Researcher: The target is ribosomal silencing factor RsfS from Veillonella: MKEKQDIKKITLALAQAGFDKKGTDIEIMDLEGLSSLADYFVLVSASNVKQAQSIADEIEDKGAEEGVTVLHREGYHEGEWILLDFGDIICHVFGGKETRTFYGLEQLWSDAARVEFVGA

The starting nanobody, numbered sequentially along its chain, is: ELQLVESGGGLVQAGGSLTVSCAASGFTFSLYSVGWSRQAPGKERELVAMISDQGITRYADTVEGRFTISRDNAKNTLYLQMNSLKPEDTAMYYCVATRLYVGNNRYYLDMYWGQGTQVTVSG

The predicted pose of the binder on its target:
């Protein structure tokens, strides 16, 4: 079992992968005290479906470099809302900036602390 | 068999009104956020309205004040009342249902789409 701090380092690397593919509005939610199934959500906005798929591919590749694999993936073909399940980390990539406002994921998890992310 | 079936599309004069509906089957409709997306030829898909499983509604700025989304969980049906229609509302309208949920100690995302119903606004 990885330590929480090790998982946080991987989470930041996955967020950076999203940033490297020009993802926007990148947010990291710390689920401590709110979920026993995952430690972090990573949210990334893309401008369109093709960019969402490219971001998801880069995040998956970065995960493999960090020694974590995608356990399952949802929504890739449609690209409206892509879920990448790394076990302790769940990445959500949205195929339009307004899309994630409509689905309200951030509002449902509004009690989650935010981890500061500054893309380099 | 899971299905989302849209109906009620057609040709309408500008300024007119139209109701489209979506009949759902094969899943527990009341647990899903449901909504309408539209796509005009040569344009990207655009979410226009959404209603959550708790009844919270959201609208795109381009339709707010003119469109009203509603759901009837007893009939497994989603509705979109479209008033003051404009030529730019011309599109294929798709029903979408989505749910982020827990199964087998993991997060899953369901997202289901209908086949669409054409709305054409002339004038």
């Amino acid at each position: 079992m990885k330590e929480k701090q090790d998982i946080k380092k991987i989470t930041l690397a996955l967020a950076q992968a999203g940033f490297d593919k020009k993802g926007t509005d990148i947010e990291i939610m710390d689920l401590e005290g709110l979920s026993s199934l995952a430690d972090y959500f990573v949210l990334v906005s893309a401008s369109n479906v093709k960019q969402a798929q490219s971001i998801a591919d880069e995040i998956e590749d970065k995960g493999a470099e960090e020694g974590v694999t995608v356990l399952h993936r949802e929504g890739y073909h449609e690209g409206e809302w892509i879920l990448l399940d790394f076990g302790d980390i769940i990445c959500h990539v949205f195929g339009g900036k307004e899309t994630r406002t409509f689905y309200g994921l951030e509002q449902l998890w509004s009690d989650a602390a935010r981890v500061e992310f500054v893309g380099a | 068999e899971l299905q989302l079936v849209e109906s009620g599309g057609g040709l309408v004069q500008a300024g007119g009104s139209l109701t489209v509906s979506c009949a759902a089957s094969g899943f527990t409709f009341s647990l899903y956020s449901v909504g309408w997306s539209r796509q005009a030829p040569g344009k990207e898909r655009e979410l226009v309205a959404m209603i959550s499983d708790q009844g919270i509604t959201r609208y795109a700025d381009t339709v707010e004040g003119r469109f009203t989304i509603s759901r009837d969980n007893a009939k497994n049906t989603l509705y979109l009342q479209m008033n003051s229609l404009k030529p730019e509302d011309t599109a294929m309208y798709y029903c979408v249902a989505t749910r982020l949920y827990v199964g087998n100690n993991r997060y899953y995302l369901d997202m289901y789409w209908g086949q669409g119903t054409q709305v054409t606004v002339s004038g």

Modeller: All structures and effects on binding here are computed, and none has been checked by experiment.

Researcher: The first step combines p.Thr98Ala and p.Arg106Trp in the binder's CDR3 loop. Thr98 touches target Tyr103, while Arg106 lies against target Leu71 and His72 and forms a salt bridge with Asp85. What happens?

Modeller: The pair is predicted to destabilize the complex strongly. Alanine still touches target Tyr103, and tryptophan meets the same three residues as arginine, but without the salt bridge. Losing that charge pairing may contribute, though the two changes aren't separated.

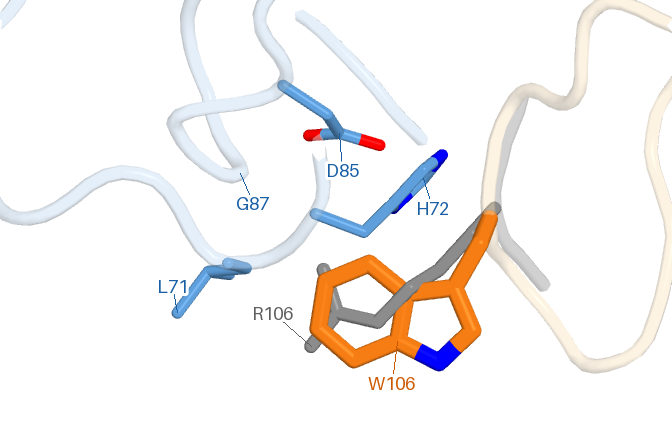
The change p.Arg106Trp, with the old side chain gray, the new one orange, and target Leu71, His72 and Asp85 blue. Throughout, dashed lines are the polar contacts of just the one model drawn; the description keeps to bonds found in a majority of the models.

Researcher: What about p.Tyr59Val in CDR2 with p.Leu109Ile in CDR3? Tyr59 only grazes target Phe102, and Leu109 rests on target strand residues Glu74, Trp81 and Leu83.

Modeller: This is predicted to destabilize the complex. Valine remains peripheral, and isoleucine loses target Glu74, although binder Leu100 picks up target Phe41. Isoleucine branches closer to the backbone, which may fit these strands less well.

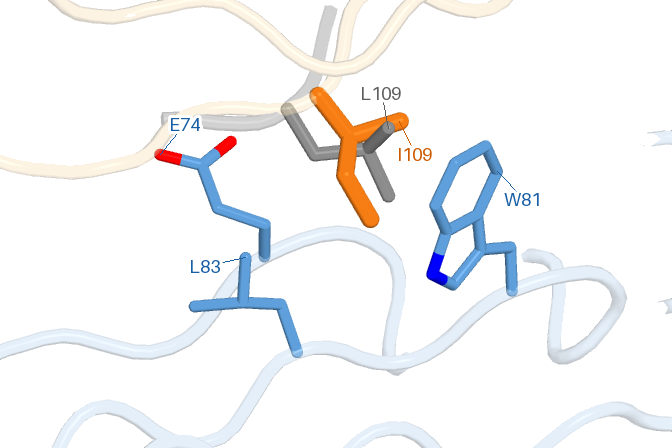
The change p.Leu109Ile beside target Glu74, Trp81 and Leu83.

Researcher: Suppose that leucine changes through p.Leu109Lys, together with p.Asn105Tyr, where the CDR3 asparagine touches target Leu37.

Modeller: A large destabilization is predicted. The variant has no reliable placement on the target, so its contacts are unknown. Putting a charge against target Trp81 and Leu83 could be costly, even with Glu74 nearby.

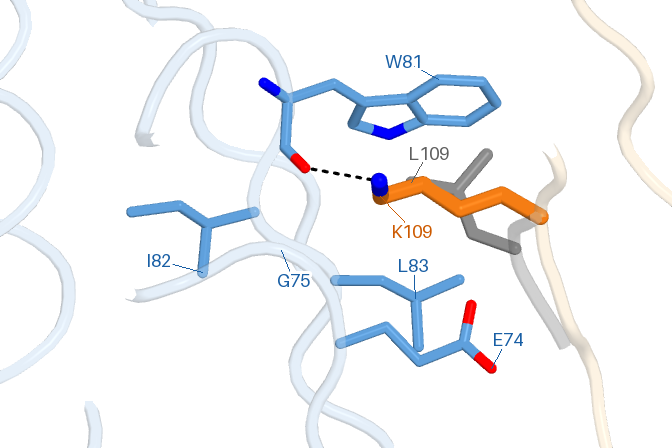
The change p.Leu109Lys with target Glu74, Trp81 and Leu83.

Researcher: In CDR2, Met50 touches target Phe102 and Tyr103. Binder Arg58 lies on target Thr101 and Phe102, hydrogen bonding to the Thr101 backbone and to Gln107. How do p.Met50Val and p.Arg58Ile fare?

Modeller: They are predicted to destabilize the complex greatly. Valine reaches only target Phe102, and isoleucine meets target Glu98 and Thr101 with neither hydrogen bond. Binder Tyr107 and Trp113 also lose target Trp109 and Glu78, respectively. The shorter, branched side chains may cover this target helix poorly.

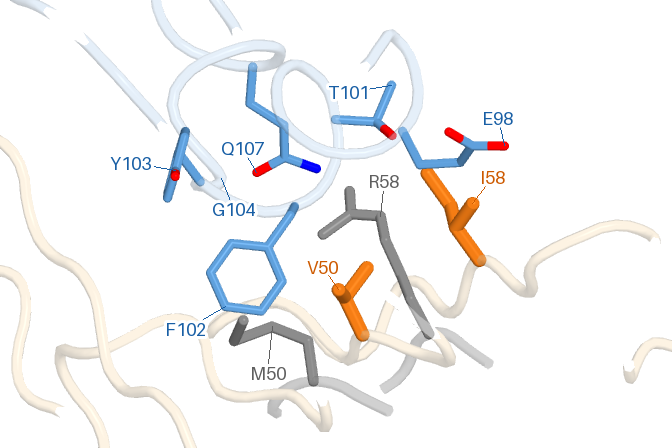
The changes p.Arg58Ile and p.Met50Val near target Glu98, Thr101, Phe102, Tyr103 and Gln107.

Researcher: Next, p.Tyr107Thr accompanies p.Leu109Ile. Tyr107, in CDR3, sits among target Leu37, Phe41, Ile90 and Trp109, hydrogen bonds to Ser35, and binds His72 through a backbone hydrogen bond. What is the result?

Modeller: The complex is predicted to be strongly destabilized, and no dependable arrangement emerges. The earlier pair containing p.Leu109Ile costs less, which suggests that threonine is too small to replace the ring in this hydrophobic patch.

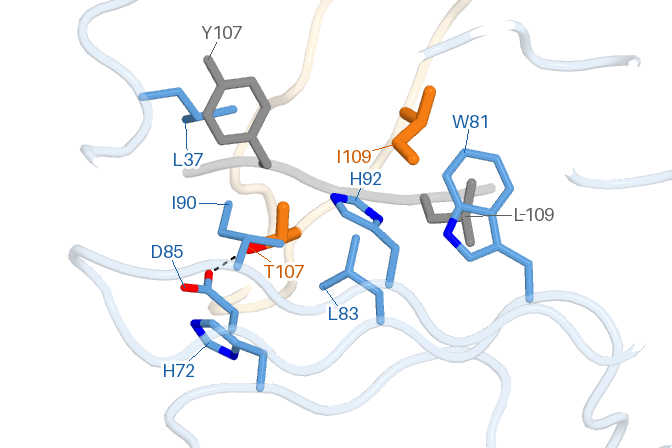
The changes p.Tyr107Thr and p.Leu109Ile with target Leu37, His72, Trp81, Leu83 and Ile90.

Researcher: And p.Tyr107Phe at that same site, with p.Leu100Phe? Leu100, also in CDR3, touches target Trp81 and His92.

Modeller: Together they are predicted to stabilize the complex, and this variant replaces the start as the reference. Phe100 keeps both contacts and adds target Phe41, Leu83 and Leu105, while binder Thr98 gains target Trp81. Phe107 gives up only the bond to target Ser35. The larger ring at 100 plausibly fills a hydrophobic hollow, though this step doesn't isolate it.

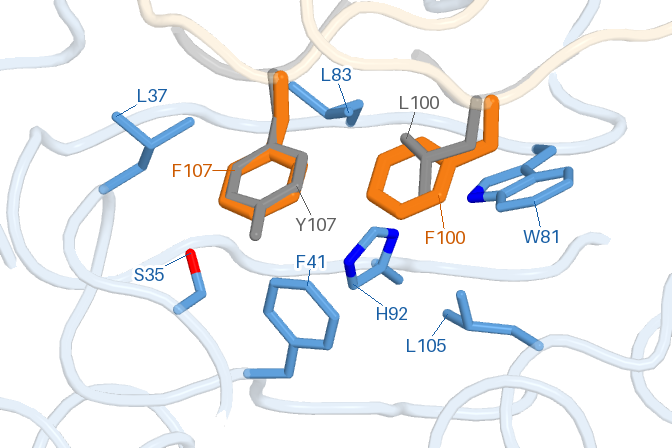
The changes p.Tyr107Phe and p.Leu100Phe among target Ser35, Leu37, Phe41, Trp81, Leu83, His92 and Leu105.

Researcher: In this reference, binder Arg58 touches target Phe102 and hydrogen bonds to the Thr101 backbone. What does p.Arg58Gln do?

Modeller: Predicted stability is about the same, so arginine stays. Glutamine makes both interactions, suggesting that a positive charge is dispensable here. Elsewhere, binder Asp61 is no longer close to the like-charged target Glu98, and binder Thr98 loses target Trp81.

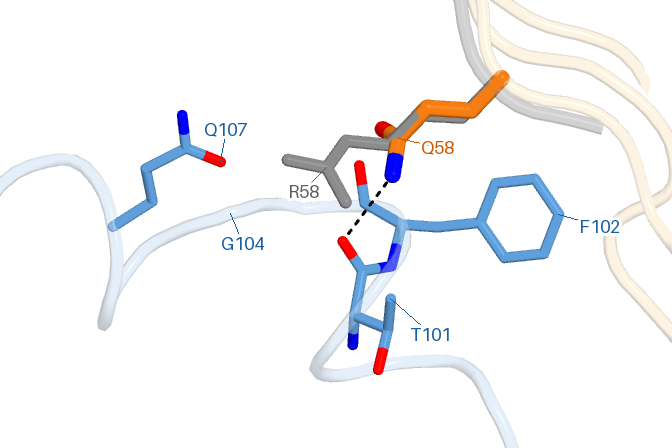
The change p.Arg58Gln beside target Thr101, Phe102 and Gln107.

Researcher: Tyr108 in CDR3 leans on target His72. How does p.Tyr108Met compare?

Modeller: It is predicted to stabilize the complex and joins the reference. Methionine only brushes target His72, Glu74 and Leu83, while binder Phe107 gains target Ala38. The loop may settle differently, but methionine's own contacts don't explain the gain.

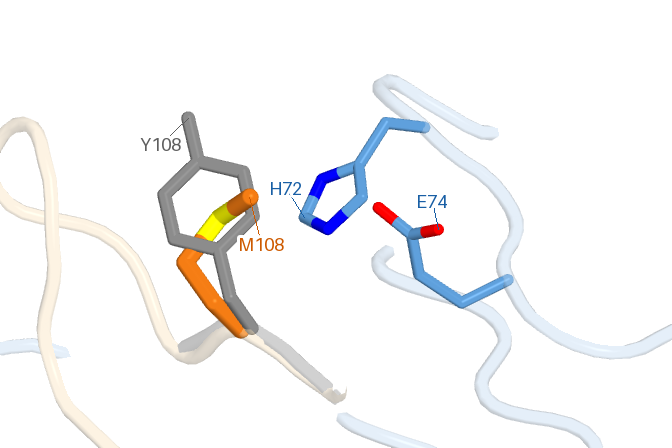
The change p.Tyr108Met near target His72 and Glu74.

Researcher: Then what if p.Met108Asn replaces that lightly engaged methionine?

Modeller: The prediction is essentially unchanged, and Met108 is kept. Asparagine skims target Leu83, and binder Phe107 loses target Ala38. That contact is therefore unlikely to account for the previous gain by itself.

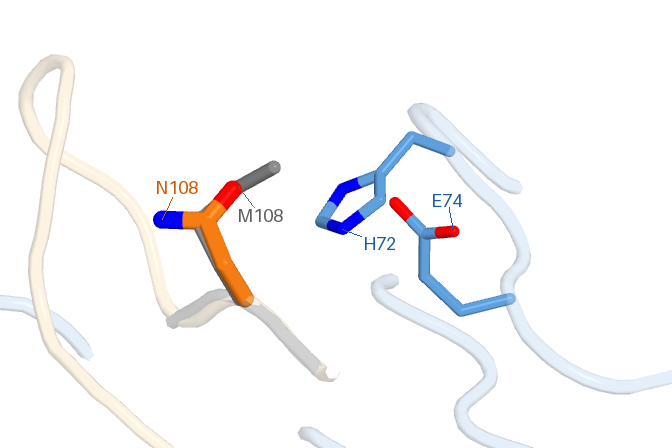
The change p.Met108Asn near target His72 and Glu74.

Researcher: The next step pairs p.Ser33Ala in CDR1 with p.Thr98Leu. Ser33 has no consistent partner, and Thr98 touches target Trp81 and Tyr103. What follows?

Modeller: The pair is predicted to stabilize the complex, and both changes carry forward. Ala33 meets target Tyr103, Leu98 keeps both aromatic partners, and binder Phe100 adds packing and a backbone hydrogen bond to target Tyr103. In the framework, Leu47 trades target Glu80 and Tyr103 for Glu98, and binder Arg45 loses a hydrogen bond to the target Glu78 backbone. A more nonpolar setting for target Tyr103 may be the benefit.

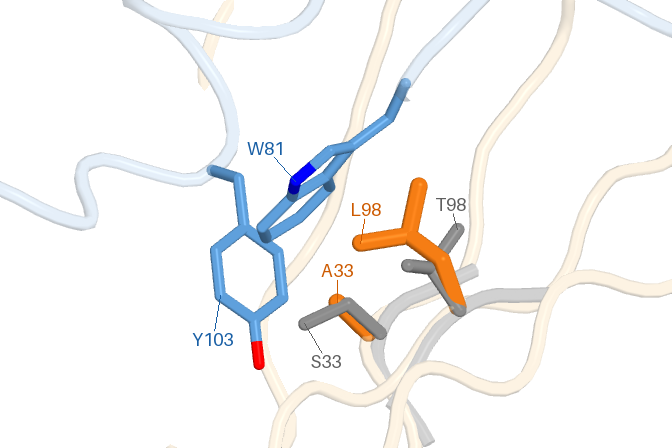
The changes p.Thr98Leu and p.Ser33Ala beside target Trp81 and Tyr103.

Researcher: Binder Phe107 now contacts target Leu31, Leu37, Ala38, Phe41, Ile90 and Trp109. What comes of restoring its hydroxyl with p.Phe107Tyr?

Modeller: The predicted effect is neutral, so Phe107 remains. Tyrosine regains the hydrogen bond to target Ser35, loses Leu31 and keeps the backbone bond to His72. The ring seems to matter more than the hydroxyl.

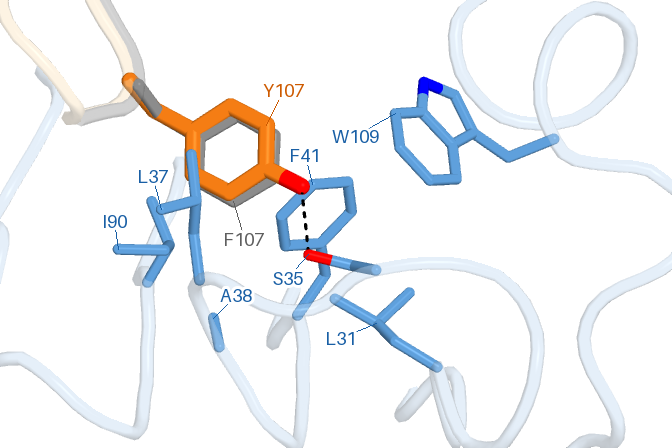
The change p.Phe107Tyr among target Leu31, Ser35, Leu37, Phe41, Ile90 and Trp109.

Researcher: Consider p.Phe100Leu with p.Met111Arg, both in CDR3. Phe100 touches target Phe41, Trp81, Leu83, His92, Tyr103, Leu105 and Trp109, and Met111 touches target Glu80.

Modeller: That combination is predicted to destabilize the complex. Leucine loses target Leu83, Leu105 and Trp109, while arginine exchanges target Glu80 for a salt bridge with Glu78. The thinner packing is a likely cause, though arginine may carry a cost of its own.

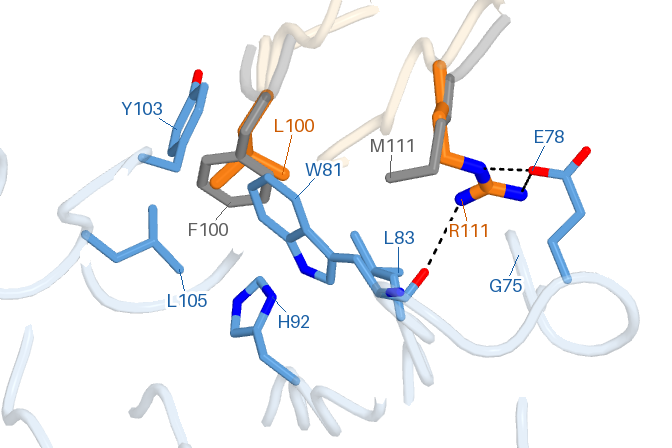
The changes p.Phe100Leu and p.Met111Arg with target Glu78, Trp81, Leu83, His92, Tyr103 and Leu105.

Researcher: Binder Tyr59 still just grazes target Phe102. What about p.Tyr59Leu?

Modeller: It is predicted to leave stability much as it is, and the reference holds. Leucine is similarly marginal, while binder Met50 gains target Tyr103. An aromatic ring appears unnecessary at this edge.

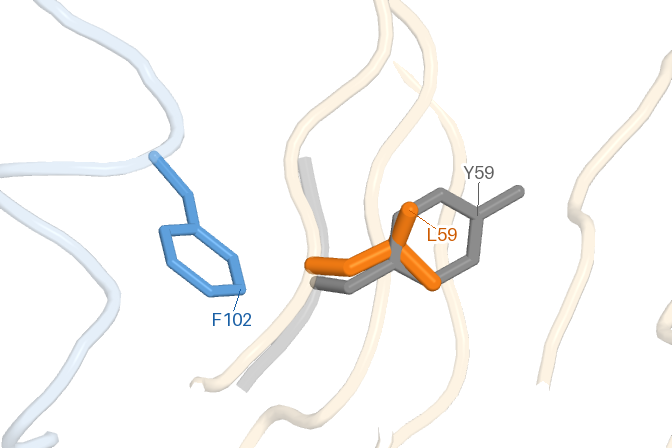
The change p.Tyr59Leu near target Phe102.

Researcher: How does p.Leu109Arg fare alone, with the leucine resting on target Glu74, Trp81 and Leu83?

Modeller: It is predicted to destabilize the complex severely, leaving no trustworthy binding geometry. As with the lysine variant, the likely problem is a long, charged side chain on a largely nonpolar surface. Here the effect belongs to position 109 alone.

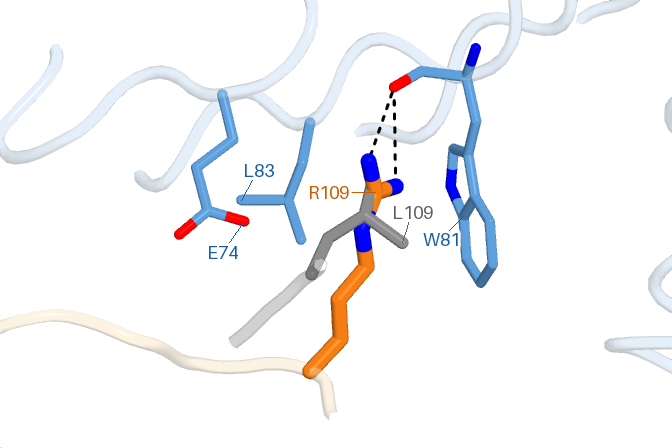
The change p.Leu109Arg with target Glu74, Trp81 and Leu83.

Researcher: Now take p.Leu98Thr with p.Asn105Asp. Leu98 lies against target Trp81 and Tyr103, and Asn105 scarcely reaches target Leu37.

Modeller: Destabilization is predicted. Both new residues keep those contacts, but target Tyr103 loses binder Ala33 and the backbone bond from Phe100, while gaining binder Leu47 and Met50. This partly reverses the earlier rearrangement, so leucine may help seat the binder around that tyrosine. The new aspartate could also contribute.

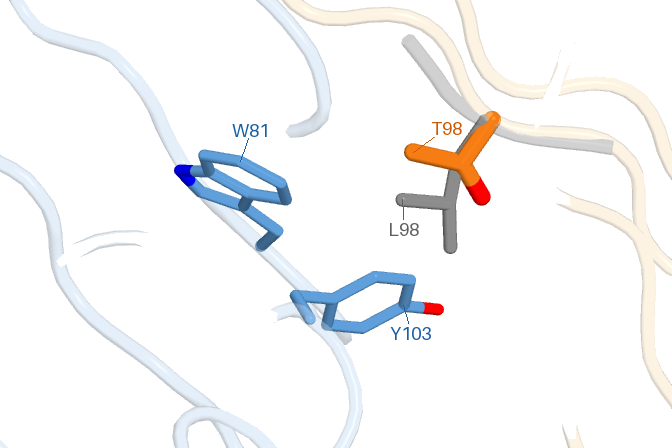
The change p.Leu98Thr beside target Trp81 and Tyr103.

Researcher: What of p.Arg58Ile with p.Arg99Tyr? Arg58 now touches only target Phe102, and Arg99 in CDR3 brushes target Tyr103.

Modeller: These are predicted to destabilize the complex strongly. Both replacements keep those contacts, and binder Arg106 gains a hydrogen bond to target His72, so the contacts offer no explanation. Both variants containing Ile58 fare badly, but each carries a second change.

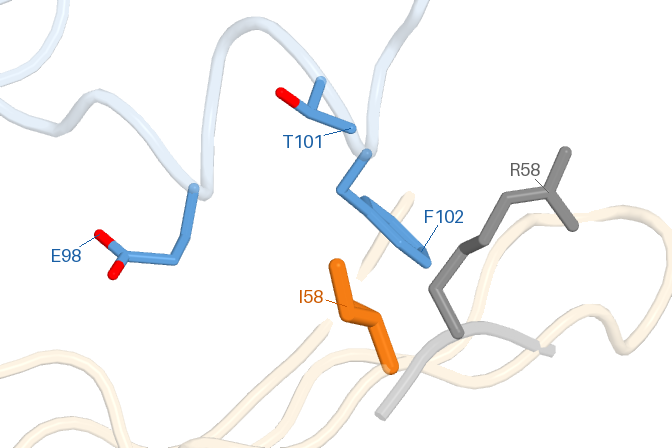
The change p.Arg58Ile near target Glu98, Thr101 and Phe102.

Researcher: And p.Phe100Asn, replacing the ring that sits among target Phe41, Trp81, His92 and their neighbors?

Modeller: The prediction is a large destabilization, with too uncertain a structure to assign contacts. A small polar amide probably cannot fill this hydrophobic hollow, consistent with the milder loss in the variant carrying leucine.

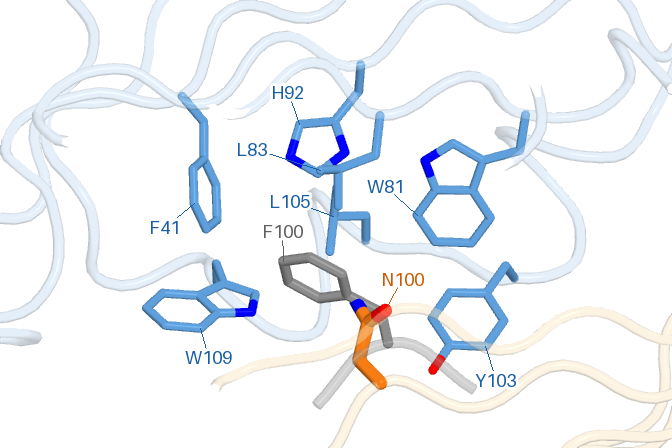
The p.Phe100Asn variant laid onto the reference's pose, with target Phe41, Trp81, Leu83, His92, Tyr103, Leu105 and Trp109.

Researcher: What happens with p.Gly103Ala and p.Phe107Tyr? The binder's Gly103, in CDR3, has no lasting target contact, and Phe107 occupies the patch around target Leu37 and Phe41.

Modeller: Predicted stability hardly moves, and neither change is kept. Alanine finds no steady partner, while tyrosine again bonds to target Ser35 and loses Leu31. The added methyl group seems simply tolerated.

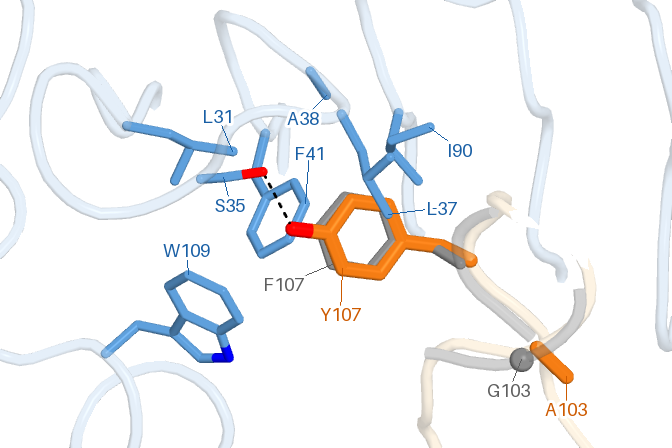
The changes p.Phe107Tyr and p.Gly103Ala with target Leu31, Ser35, Leu37, Phe41, Ile90 and Trp109.

Researcher: Which design comes out best overall?

Modeller: The reference carrying p.Ser33Ala, p.Thr98Leu, p.Leu100Phe, p.Tyr107Phe and p.Tyr108Met. Together these are predicted to stabilize the complex greatly relative to the start, and the interface is modeled with confidence.

Its sequence is: ELQLVESGGGLVQAGGSLTVSCAASGFTFSLYAVGWSRQAPGKERELVAMISDQGITRYADTVEGRFTISRDNAKNTLYLQMNSLKPEDTAMYYCVALRFYVGNNRFMLDMYWGQGTQVTVSG

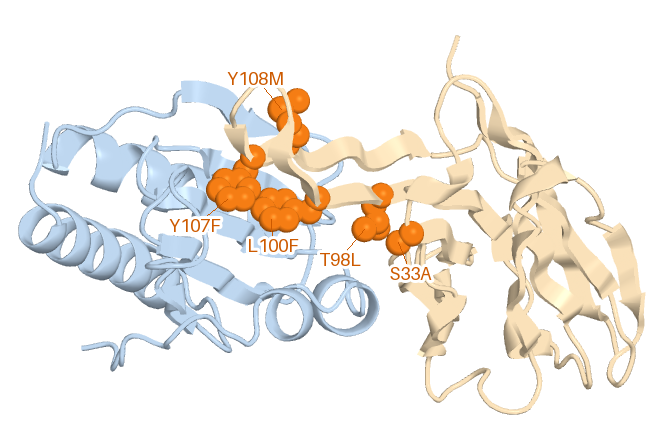
The whole final complex, with the target pale blue, the binder pale orange and side chains that differ from the start as orange spheres.

Researcher: So what does this target want from a binder?

Modeller: The predictions favor a hydrophobic CDR3 built around three positions. At 100 they favor phenylalanine, filling the hollow lined by target Phe41, Trp81, Leu83 and His92. At 107, either phenylalanine or tyrosine suits target Leu37, Phe41, Ile90 and Trp109, with a backbone hydrogen bond to His72. At 109, leucine fits over target Trp81 and Leu83.

They also favor binder Ala33 and Leu98 together around target Tyr103. Binder Leu47, Met50 and Arg58 cover target Phe102, with glutamine an apparent alternative at 58. At binder position 108, methionine or asparagine is preferred to tyrosine, for unclear reasons.

The predictions argue most clearly against a positive charge at 109 and a small polar residue at 100. Paired changes also caution against removing the ring at 107 or placing isoleucine at 58. Variants that add a hydrogen bond or salt bridge don't reliably improve, so preserving the nonpolar fit appears to come first.